# Shaping a minibinder for a DUF5655 protein

The target is a DUF5655 domain-containing protein from Oscillospiraceae, and the sequence used here may be just one domain of it.

Target sequence: MTAQVLEFLGGNPGRTALFEAMERVISELGDCELSVAKTQISWGNPFKFAFLSNPPRSLVRQGRAEDCLLLSFGLDHREEHPRIAAAANPYPDRWTHHVVLAEPGDIDETVKNWLECGYIFAKLKKRRR

The site spans several strands, a short helical stretch and neighboring loops. The binder has 63 residues and three helices.

Starting binder: MDKKVYEKASEIFADVLRENGLEPSRKAWREAVEEAKEKVDDPEEAEKYLRLLFMMQGVDVYQ

Predicted structure:
């Protein structure tokens, strides 16, 4: 775990457990690179398909926002599911979805499937001209 | 829960990108934030969401 990732997590054990659970799932998808910015962690190859960031407090329904992470991922369609807190459509055929992660068990088969779809979608879309 | 706020913010995001040639930029981000102040009941919450959306597009607007 890099110093930048540790700084983002802020020594918080809950956030660290969430990141470690995410890292296990991401490592199973295939080749990708982790990037760290001031307020987010992202994975891509090279097109970014998944992000971890700090959730807005109003999106956190249970527990403390400071113990949570916001998972964001892109699909080619709008997914309808109670776990999706918000979605945005910045380009035709691109939908960004957001899920609040409060505990490692939140990274379940549903989330794993979305990340797999997002990974495949990102690998097929190399269109930044 | 402010679902309407996030729905409005995502509409603003899409509109501002179209008005800027589908190019995400710090200029587009500033326009989106200003539009939220006029159109959204909770512009501070809308701004938080817009910041996430623009940063996901590679625009570093966090300060």
């Amino acid at each position: 775990m890099t110093a930048q990732v540790l700084e983002f997590l802020g020594g918080n054990p809950g956030r660290t457990a969430l990141f470690e659970a995410m890292e296990r799932v991401i490592s199973e998808l295939g080749d990708c690179e982790l990037s760290v910015a001031k307020t987010q962690i992202s994975w891509g190859n090279p097109f970014k398909f998944a992000f971890l960031s700090n959730p807005p407090r109003s999106l956190v329904r249970q527990g403390r926002a400071e113990d949570c992470l916001l998972l964001s991922f892109g699909l080619d369609h709008r997914e309808e599911h109670p776990r999706i807190a918000a979605a945005a459509n910045p380009y035709p055929d691109r939908w960004t979805h957001h899920v609040v992660l409060a505990e490692p068990g939140d990274i379940d088969e549903t989330v794993k499937n979305w990340l797999e779809c997002g990974y495949i979608f990102a690998k097929l879309k190399k269109r930044r001209r | 829960m402010d679902k309407k706020v996030y729905e409005k913010a995502s509409e603003i995001f899409a509109d501002v990108l179209r008005e800027n040639g589908l190019e995400p930029s710090r200029k587009a981000w500033r326009e989106a934030v200003e539009e939220a102040k006029e159109k959204v009941d909770d512009p501070e919450e809308a701004e938080k969401y817009l910041r996430l959306l623009f940063m996901m597009q590679g625009v570093d607007v966090y300060q």

All structures and outcomes here are computed, and none has been checked by experiment. Each candidate makes one or more swaps in the running best, which is initially the starting binder.

## 1. Positions 1, 14 and 62

The swaps are M to W at position 1, A to S at position 14 and Y to H at position 62. The starting binder has no reliable placement on the target, so the old residues have no known partners. Would this candidate bind better or worse?

Worse, by prediction. It finds no dependable placement either, so contacts cannot explain the drop. The starting binder stays.

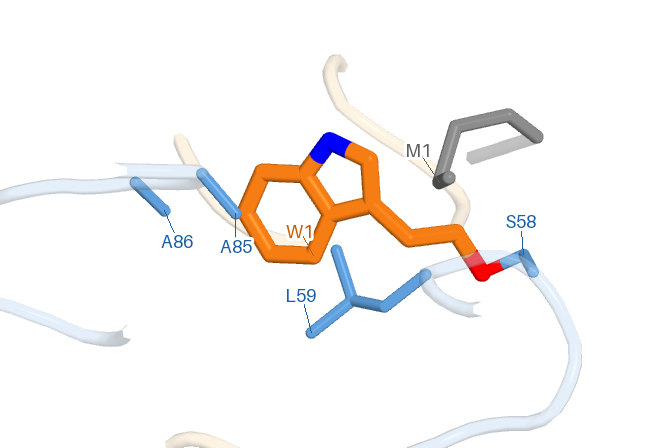
M to W at position 1 near target S58, L59, A85 and A86, with the old binder overlaid on the new pose, the old side chain gray, the new one orange and target residues blue. Throughout, dashed lines are the polar contacts of just the one model drawn; a bond that most other predictions lack is treated as absent in the text.

## 2. Position 22

The swap is L to Y at position 22, in a binder loop with no established contacts. What happens to complex formation?

It is predicted to be strongly favored, and this candidate becomes the running best. The binder now settles into a defined pose, with its Y22 against target Y91 and P92. Aromatic rings pack well with proline and with each other, so tyrosine probably anchors this loop better than leucine can.

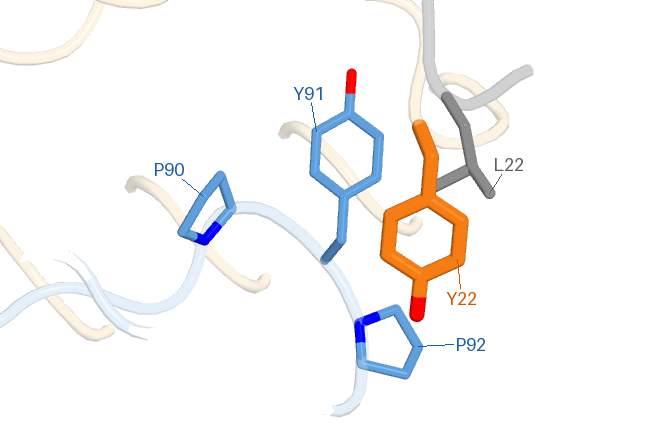
L to Y at position 22, with target P90, Y91 and P92.

## 3. Positions 56 and 57

The swaps are M to A at position 56 and Q to E at position 57, both in helix 3. The methionine rests on target F51, S72 and H98, and the glutamine on target P90. Does this candidate show enhanced affinity?

No, predicted affinity falls sharply, and the swaps are dropped. Binder E57 hydrogen-bonds to target Y91 and forms a salt bridge with R94, but binder A56 only grazes the surface. Losing methionine's long nonpolar reach probably outweighs the new polar contacts.

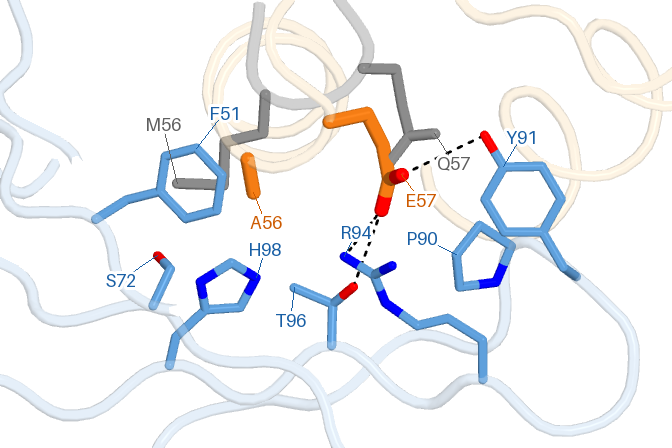
M to A at position 56 and Q to E at position 57, with target F51, S72, Y91, R94 and H98.

## 4. Positions 14 and 52

The swaps are A to H at position 14 and L to P at position 52. The alanine brushes target N89, and the leucine lies against target P56. Would they make the binder worse or better?

Much worse, in the model, and neither is kept. The binder loses its defined pose. Proline may disrupt helix 3 because it lacks the backbone NH that a helix needs, though the histidine could also contribute.

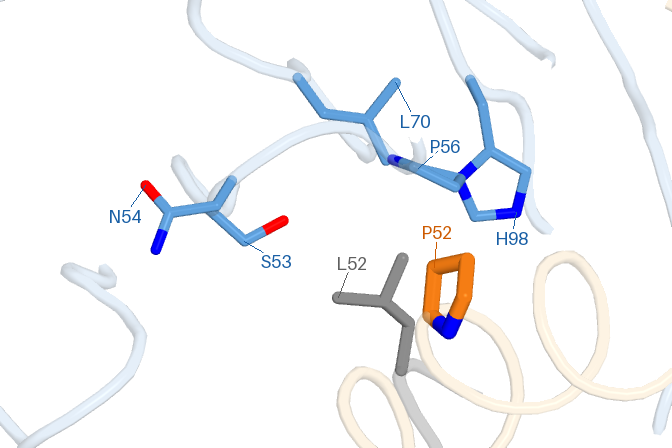
L to P at position 52, with target N54, P56, L70 and H98.

## 5. Positions 6, 52 and 53

The swaps are Y to I at position 6, L to F at position 52 and L to K at position 53. The tyrosine touches target P56, S58 and L59, while the leucines touch target P56 and A88 respectively. Is binding diminished?

Yes, predicted binding is greatly diminished, and the running best stands. No trustworthy pose remains. Removing a ring, enlarging a packed side chain and putting charge beside a nonpolar surface could each be responsible.

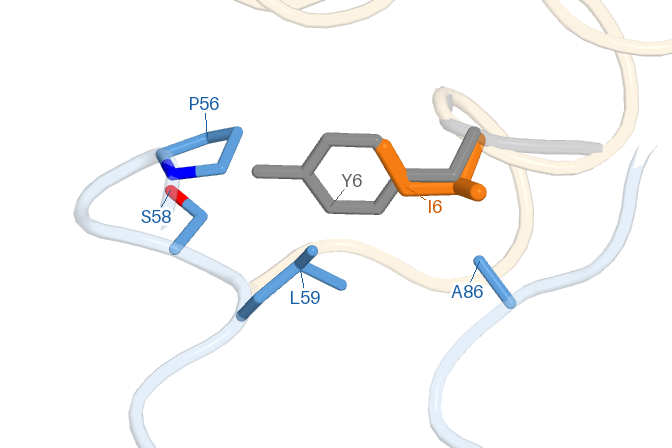
Y to I at position 6, overlaid on the earlier pose, with target P56, S58, L59 and A86.

## 6. Positions 49, 55 and 57

The swaps are Y to I at position 49, M to Q at position 55 and Q to E at position 57. The tyrosine hydrogen-bonds to target H98, the methionine skims target T39 and Q40, and the glutamine meets target P90. Does the grip weaken or strengthen?

The predicted grip strengthens, and all three swaps carry forward. Binder I49 packs against target P56, binder Q55 hydrogen-bonds to target T39, and binder E57 again engages target Y91 and R94. Binder Y6 shifts onto target A86, A87 and A88, perhaps using room left by the smaller residue at 49.

No single swap can take the credit. Still, E57 appears in this gain, which points to the alanine as candidate 3's likely problem.

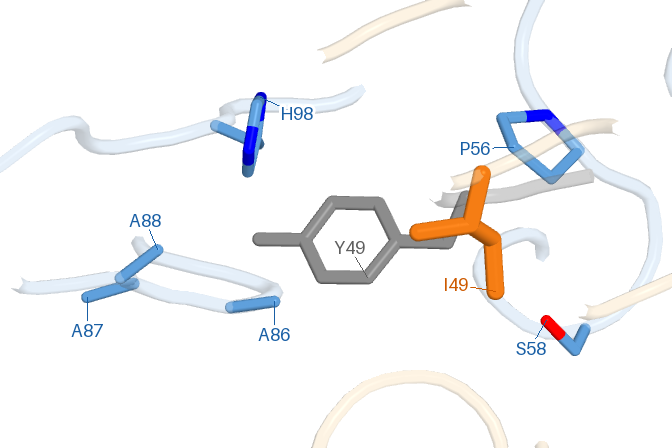
Y to I at position 49, with target P56, A86, A87, A88 and H98.

## 7. Positions 45 and 57

The swaps are E to D at position 45 and E to S at position 57. Binder E45 hydrogen-bonds to target S58 and the backbone of R57 and S58, while binder E57 engages target Y91 and R94. Would this candidate bind better or worse than the running best?

Far worse, the model predicts, so it is set aside. Binder D45 keeps the hydrogen bonds. Binder S57 still bonds to target Y91 but loses its packing and salt bridge, and binder L52 leaves target P56 and L70. The shorter side chains may hold helix 3 less snugly.

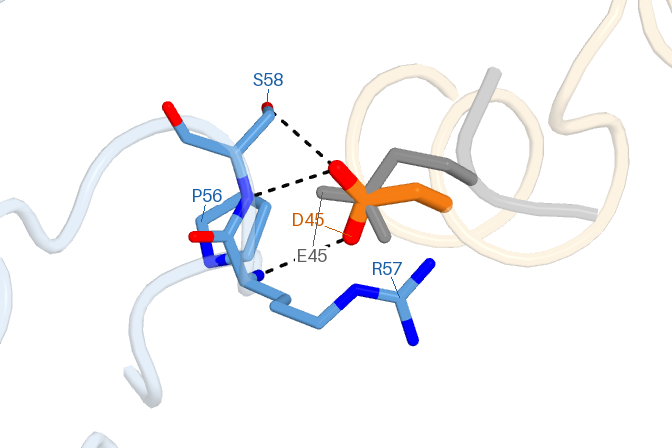
E to D at position 45, with target P56, R57 and S58.

## 8. Positions 11 and 48

The swaps are E to K at position 11 and K to H at position 48. The glutamate has no lasting target contact, and the lysine sits near the similarly charged target R57. How does complex formation respond?

It is predicted to be favored, making this the running best. Binder H48 hydrogen-bonds to the backbone of target N54, and binder M1 and K3 gain contacts with target A85. A mostly neutral histidine plausibly relieves repulsion. Binder K11 has no steady partner, but an indirect contribution remains possible.

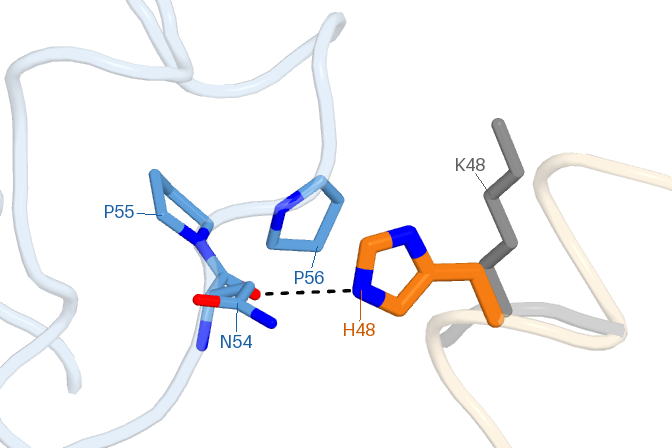
K to H at position 48, with target N54, P55 and P56.

## 9. Position 62

The swap is Y to H at position 62, where the tyrosine packs against and hydrogen-bonds to target T39. Is affinity enhanced?

No, predicted affinity is comparable, and tyrosine stays. Histidine keeps both interactions and also touches target K38. Either polar ring seems to serve.

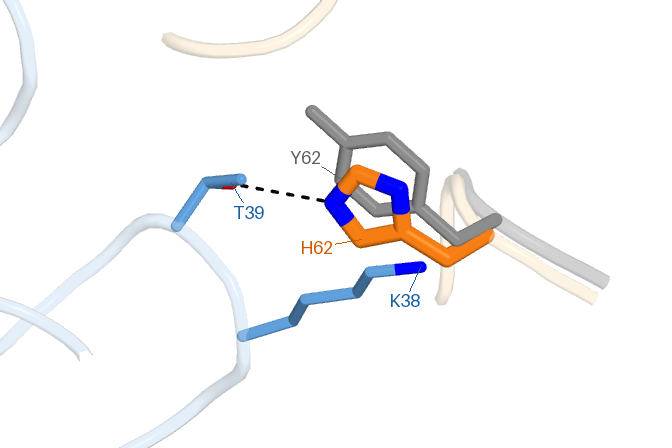
Y to H at position 62, with target K38 and T39.

## 10. Positions 13, 45 and 57

The swaps are F to I at position 13, E to W at position 45 and E to Q at position 57. The phenylalanine rests on target P90. Binder E45 bonds to target R57 and S58, and binder E57 to target Y91 and R94. Would the binder become worse or better?

Much worse, by prediction, and the swaps are discarded. The pose shifts. Binder I13 still touches target P90, and binder Q57 hydrogen-bonds to target R94. Binder W45 packs against target P56, L59 and L70 but gives up glutamate's hydrogen bonds, which may help set the binder's position.

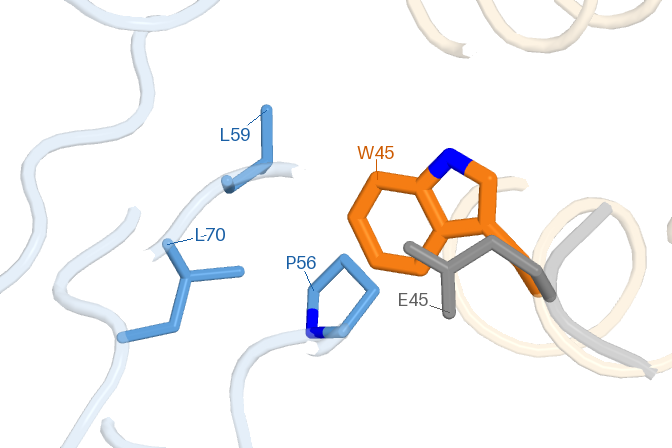
E to W at position 45, with target P56, L59 and L70 and the old binder overlaid on the new pose.

## 11. Positions 6 and 56

The swaps are Y to T at position 6 and M to V at position 56. The tyrosine spans target L59, A86 to A88 and H98, also hydrogen-bonding to H98. The methionine packs against target F51, S72 and T96. Is binding diminished?

Yes, predicted binding drops steeply, and both old residues stay. Binder T6 reaches only target S58 and L59, and binder V56 only target F51. These short, branched side chains probably leave much of the strand surface uncovered.

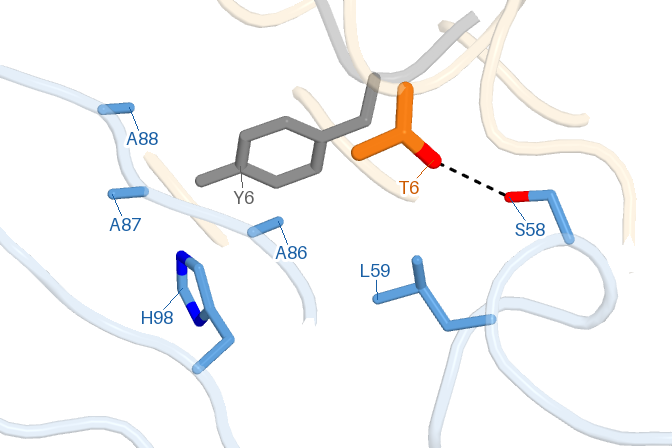
Y to T at position 6, with target S58, L59, A86 to A88 and H98.

## 12. Position 13

The swap is F to L at position 13, where the ring in helix 1 lies on target P90. Does this weaken or strengthen the grip?

It greatly weakens the predicted grip and is not kept. Leucine still touches target P90, yet contacts fade elsewhere, including the hydrogen bonds from binder D2 to target S58 and from binder E57 to target Y91. The local contact does not explain so large a loss. The ring may fit proline better or brace the binder's helices, and either idea also fits isoleucine's showing in candidate 10.

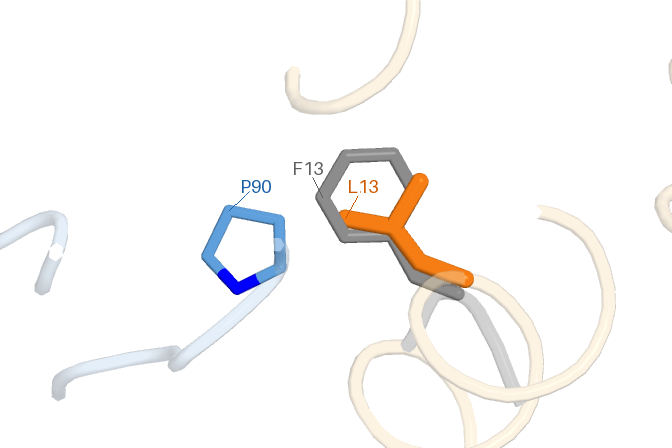
F to L at position 13, with target P90.

## 13. Positions 2 and 45

The swaps are D to W at position 2 and E to R at position 45. The aspartate shares a backbone hydrogen bond with target S58, and the glutamate bonds to target R57 and S58. Would this candidate bind better or worse?

Far worse, in the prediction, so the running best is unchanged. Binder W2 lands on target P56, L59 and A86, while binder M1 loses its packing. Binder R45 finds no steady partner, probably because it cannot accept backbone hydrogen bonds and shares the charge of target R57.

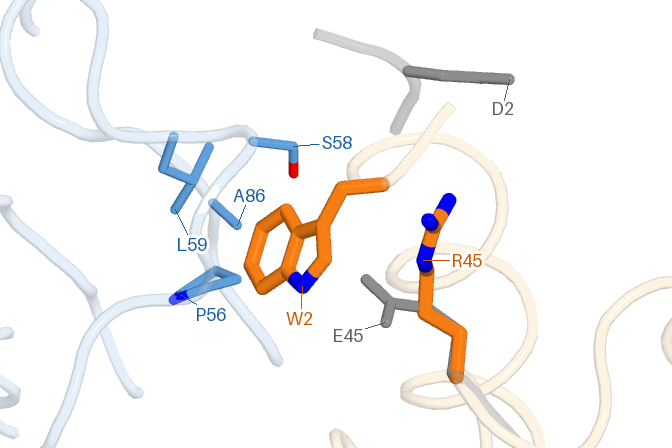
D to W at position 2 and E to R at position 45, with target P56, S58, L59 and A86 and the old binder overlaid on the new pose.

## 14. Positions 6, 24 and 49

The swaps are Y to V at position 6, P to D at position 24 and I to Q at position 49. The tyrosine covers target L59, A86 to A88 and H98, the proline grazes target Y91, and the isoleucine meets target P56. What happens to complex formation?

It is predicted to be strongly disfavored, and the candidate is dropped. The pose moves. Binder V6 only brushes target A88, binder D24 has no stable contact, and binder Q49 hydrogen-bonds to target H98. That bond seems a poor trade for the lost packing.

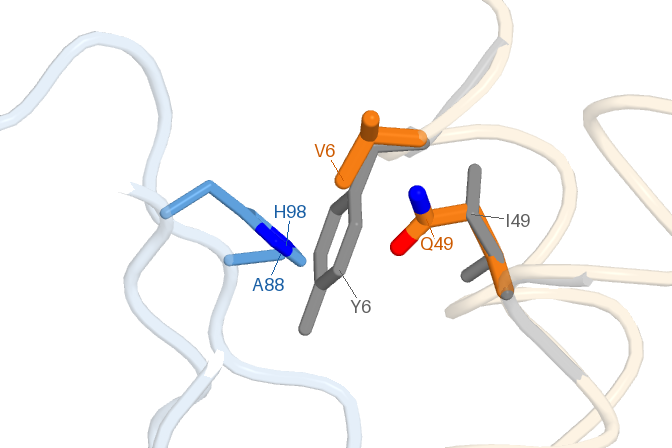
Y to V at position 6 and I to Q at position 49, with target A88 and H98 and the old binder overlaid on the new pose.

## 15. Positions 1, 22 and 52

The swaps are M to A at position 1, Y to T at position 22 and L to F at position 52. The methionine touches target L59, R61 and A85, the tyrosine target Y91 and P92, and the leucine target P56 and L70. Is affinity enhanced?

No, predicted affinity is much lower, and none is retained. Binder A1 makes only glancing contact, and binder T22 keeps target Y91 but loses P92. Binder F52 adds target H98, while binder E57 leaves target Y91. Candidate 2 makes the missing tyrosine a suspect, though all three swaps may matter.

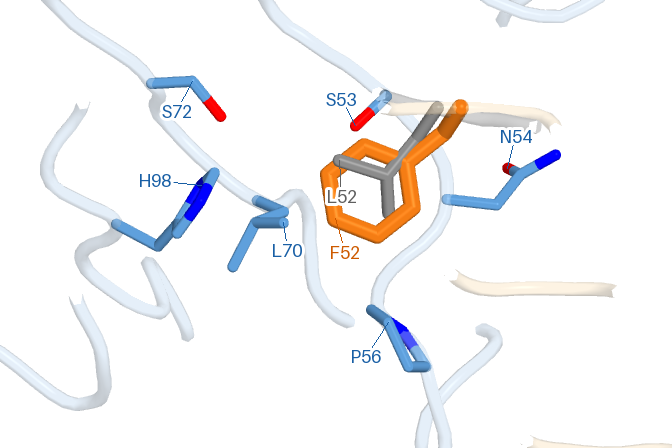
L to F at position 52, with target P56, L70 and H98.

## 16. Position 57

The swap is E to M at position 57. The glutamate packs against and hydrogen-bonds to target Y91, and forms a salt bridge with target R94. Would the binder be worse or better?

Neither, according to the model, so glutamate stays. Methionine packs against target P90 and Y91 with no salt bridge. Nonpolar contact can apparently replace the polar bonds, so reach may matter more here than charge.

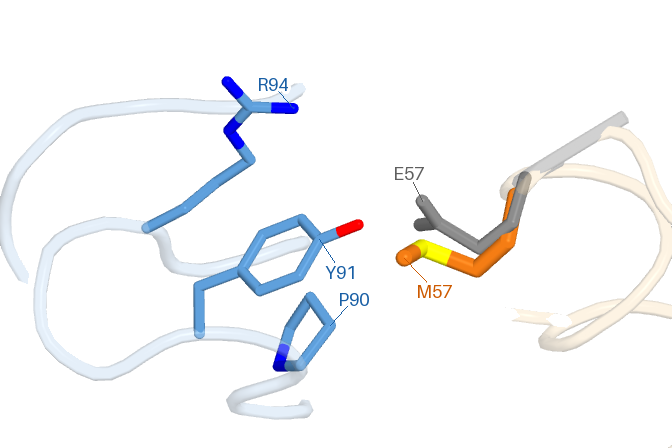
E to M at position 57, with target P90, Y91 and R94.

## 17. Positions 10, 52 and 55

The swaps are S to R at position 10, L to V at position 52 and Q to M at position 55. The serine skims target A87 and A88, the leucine rests on target P56 and L70, and the glutamine hydrogen-bonds to target T39. Is binding diminished?

Yes, predicted binding falls a long way, and the running best holds. Binder V52 makes only light contacts, and binder M55 touches target Q40 without bonding to T39. Binder R10 packs against target A88 as binder Y6 loses it, suggesting crowding. The individual costs cannot be separated.

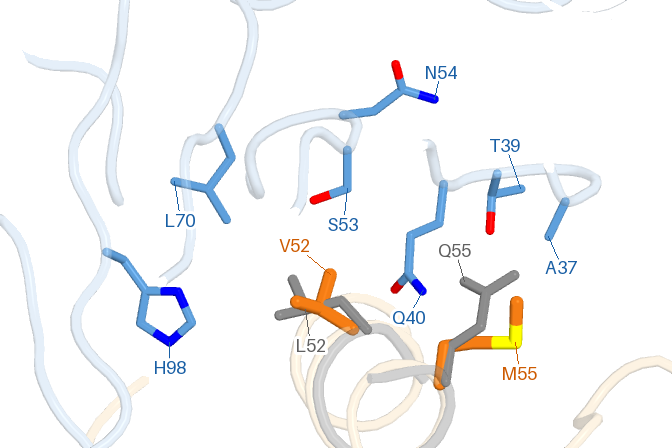
L to V at position 52 and Q to M at position 55, with target T39, Q40, L70 and H98.

## What the target wants

Candidate 8 is the overall best, with a confidently modeled interface and far better predicted binding than the start. It carries K11, Y22, H48, I49, Q55 and E57.

Final binder: MDKKVYEKASKIFADVLRENGYEPSRKAWREAVEEAKEKVDDPEEAEHILRLLFQMEGVDVYQ

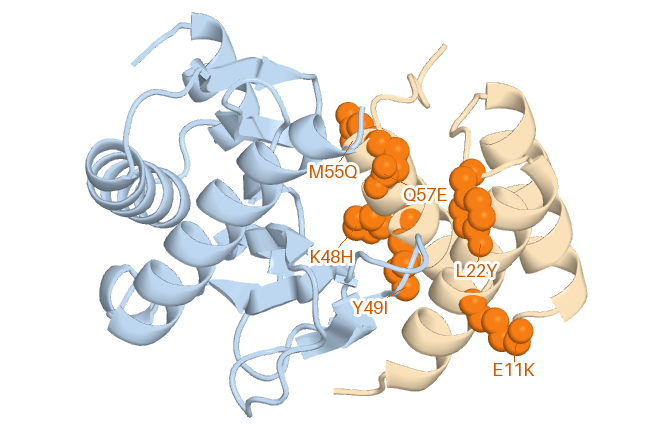
The final complex, with the target pale blue, the binder pale orange and side chains that differ from the start as orange spheres.

The predictions favor aromatic rings against the target's P90 to P92 loop. Binder Y22 and F13, with L17 alongside, have the clearest support, since each ring far outperforms leucine in a single swap.

The remaining preferences rest mostly on combined swaps. They favor a broad tyrosine at binder position 6 over the target's A86 to A88 strand and H98. In helix 3, they favor nonpolar I49 and L52 against target P56, and a long M56 reaching target F51.

Around that packing, the predictions favor hydrogen-bonding partners: binder E45 for the backbone of target R57 and S58, binder H48 for target N54, and binder Q55 for target T39. Binder position 57 accepts glutamate or methionine, and position 62 tyrosine or histidine.

They argue against shrinking binder positions 6, 13, 22, 52 and 56, placing proline inside helix 3, or bringing positive charge close to target R57.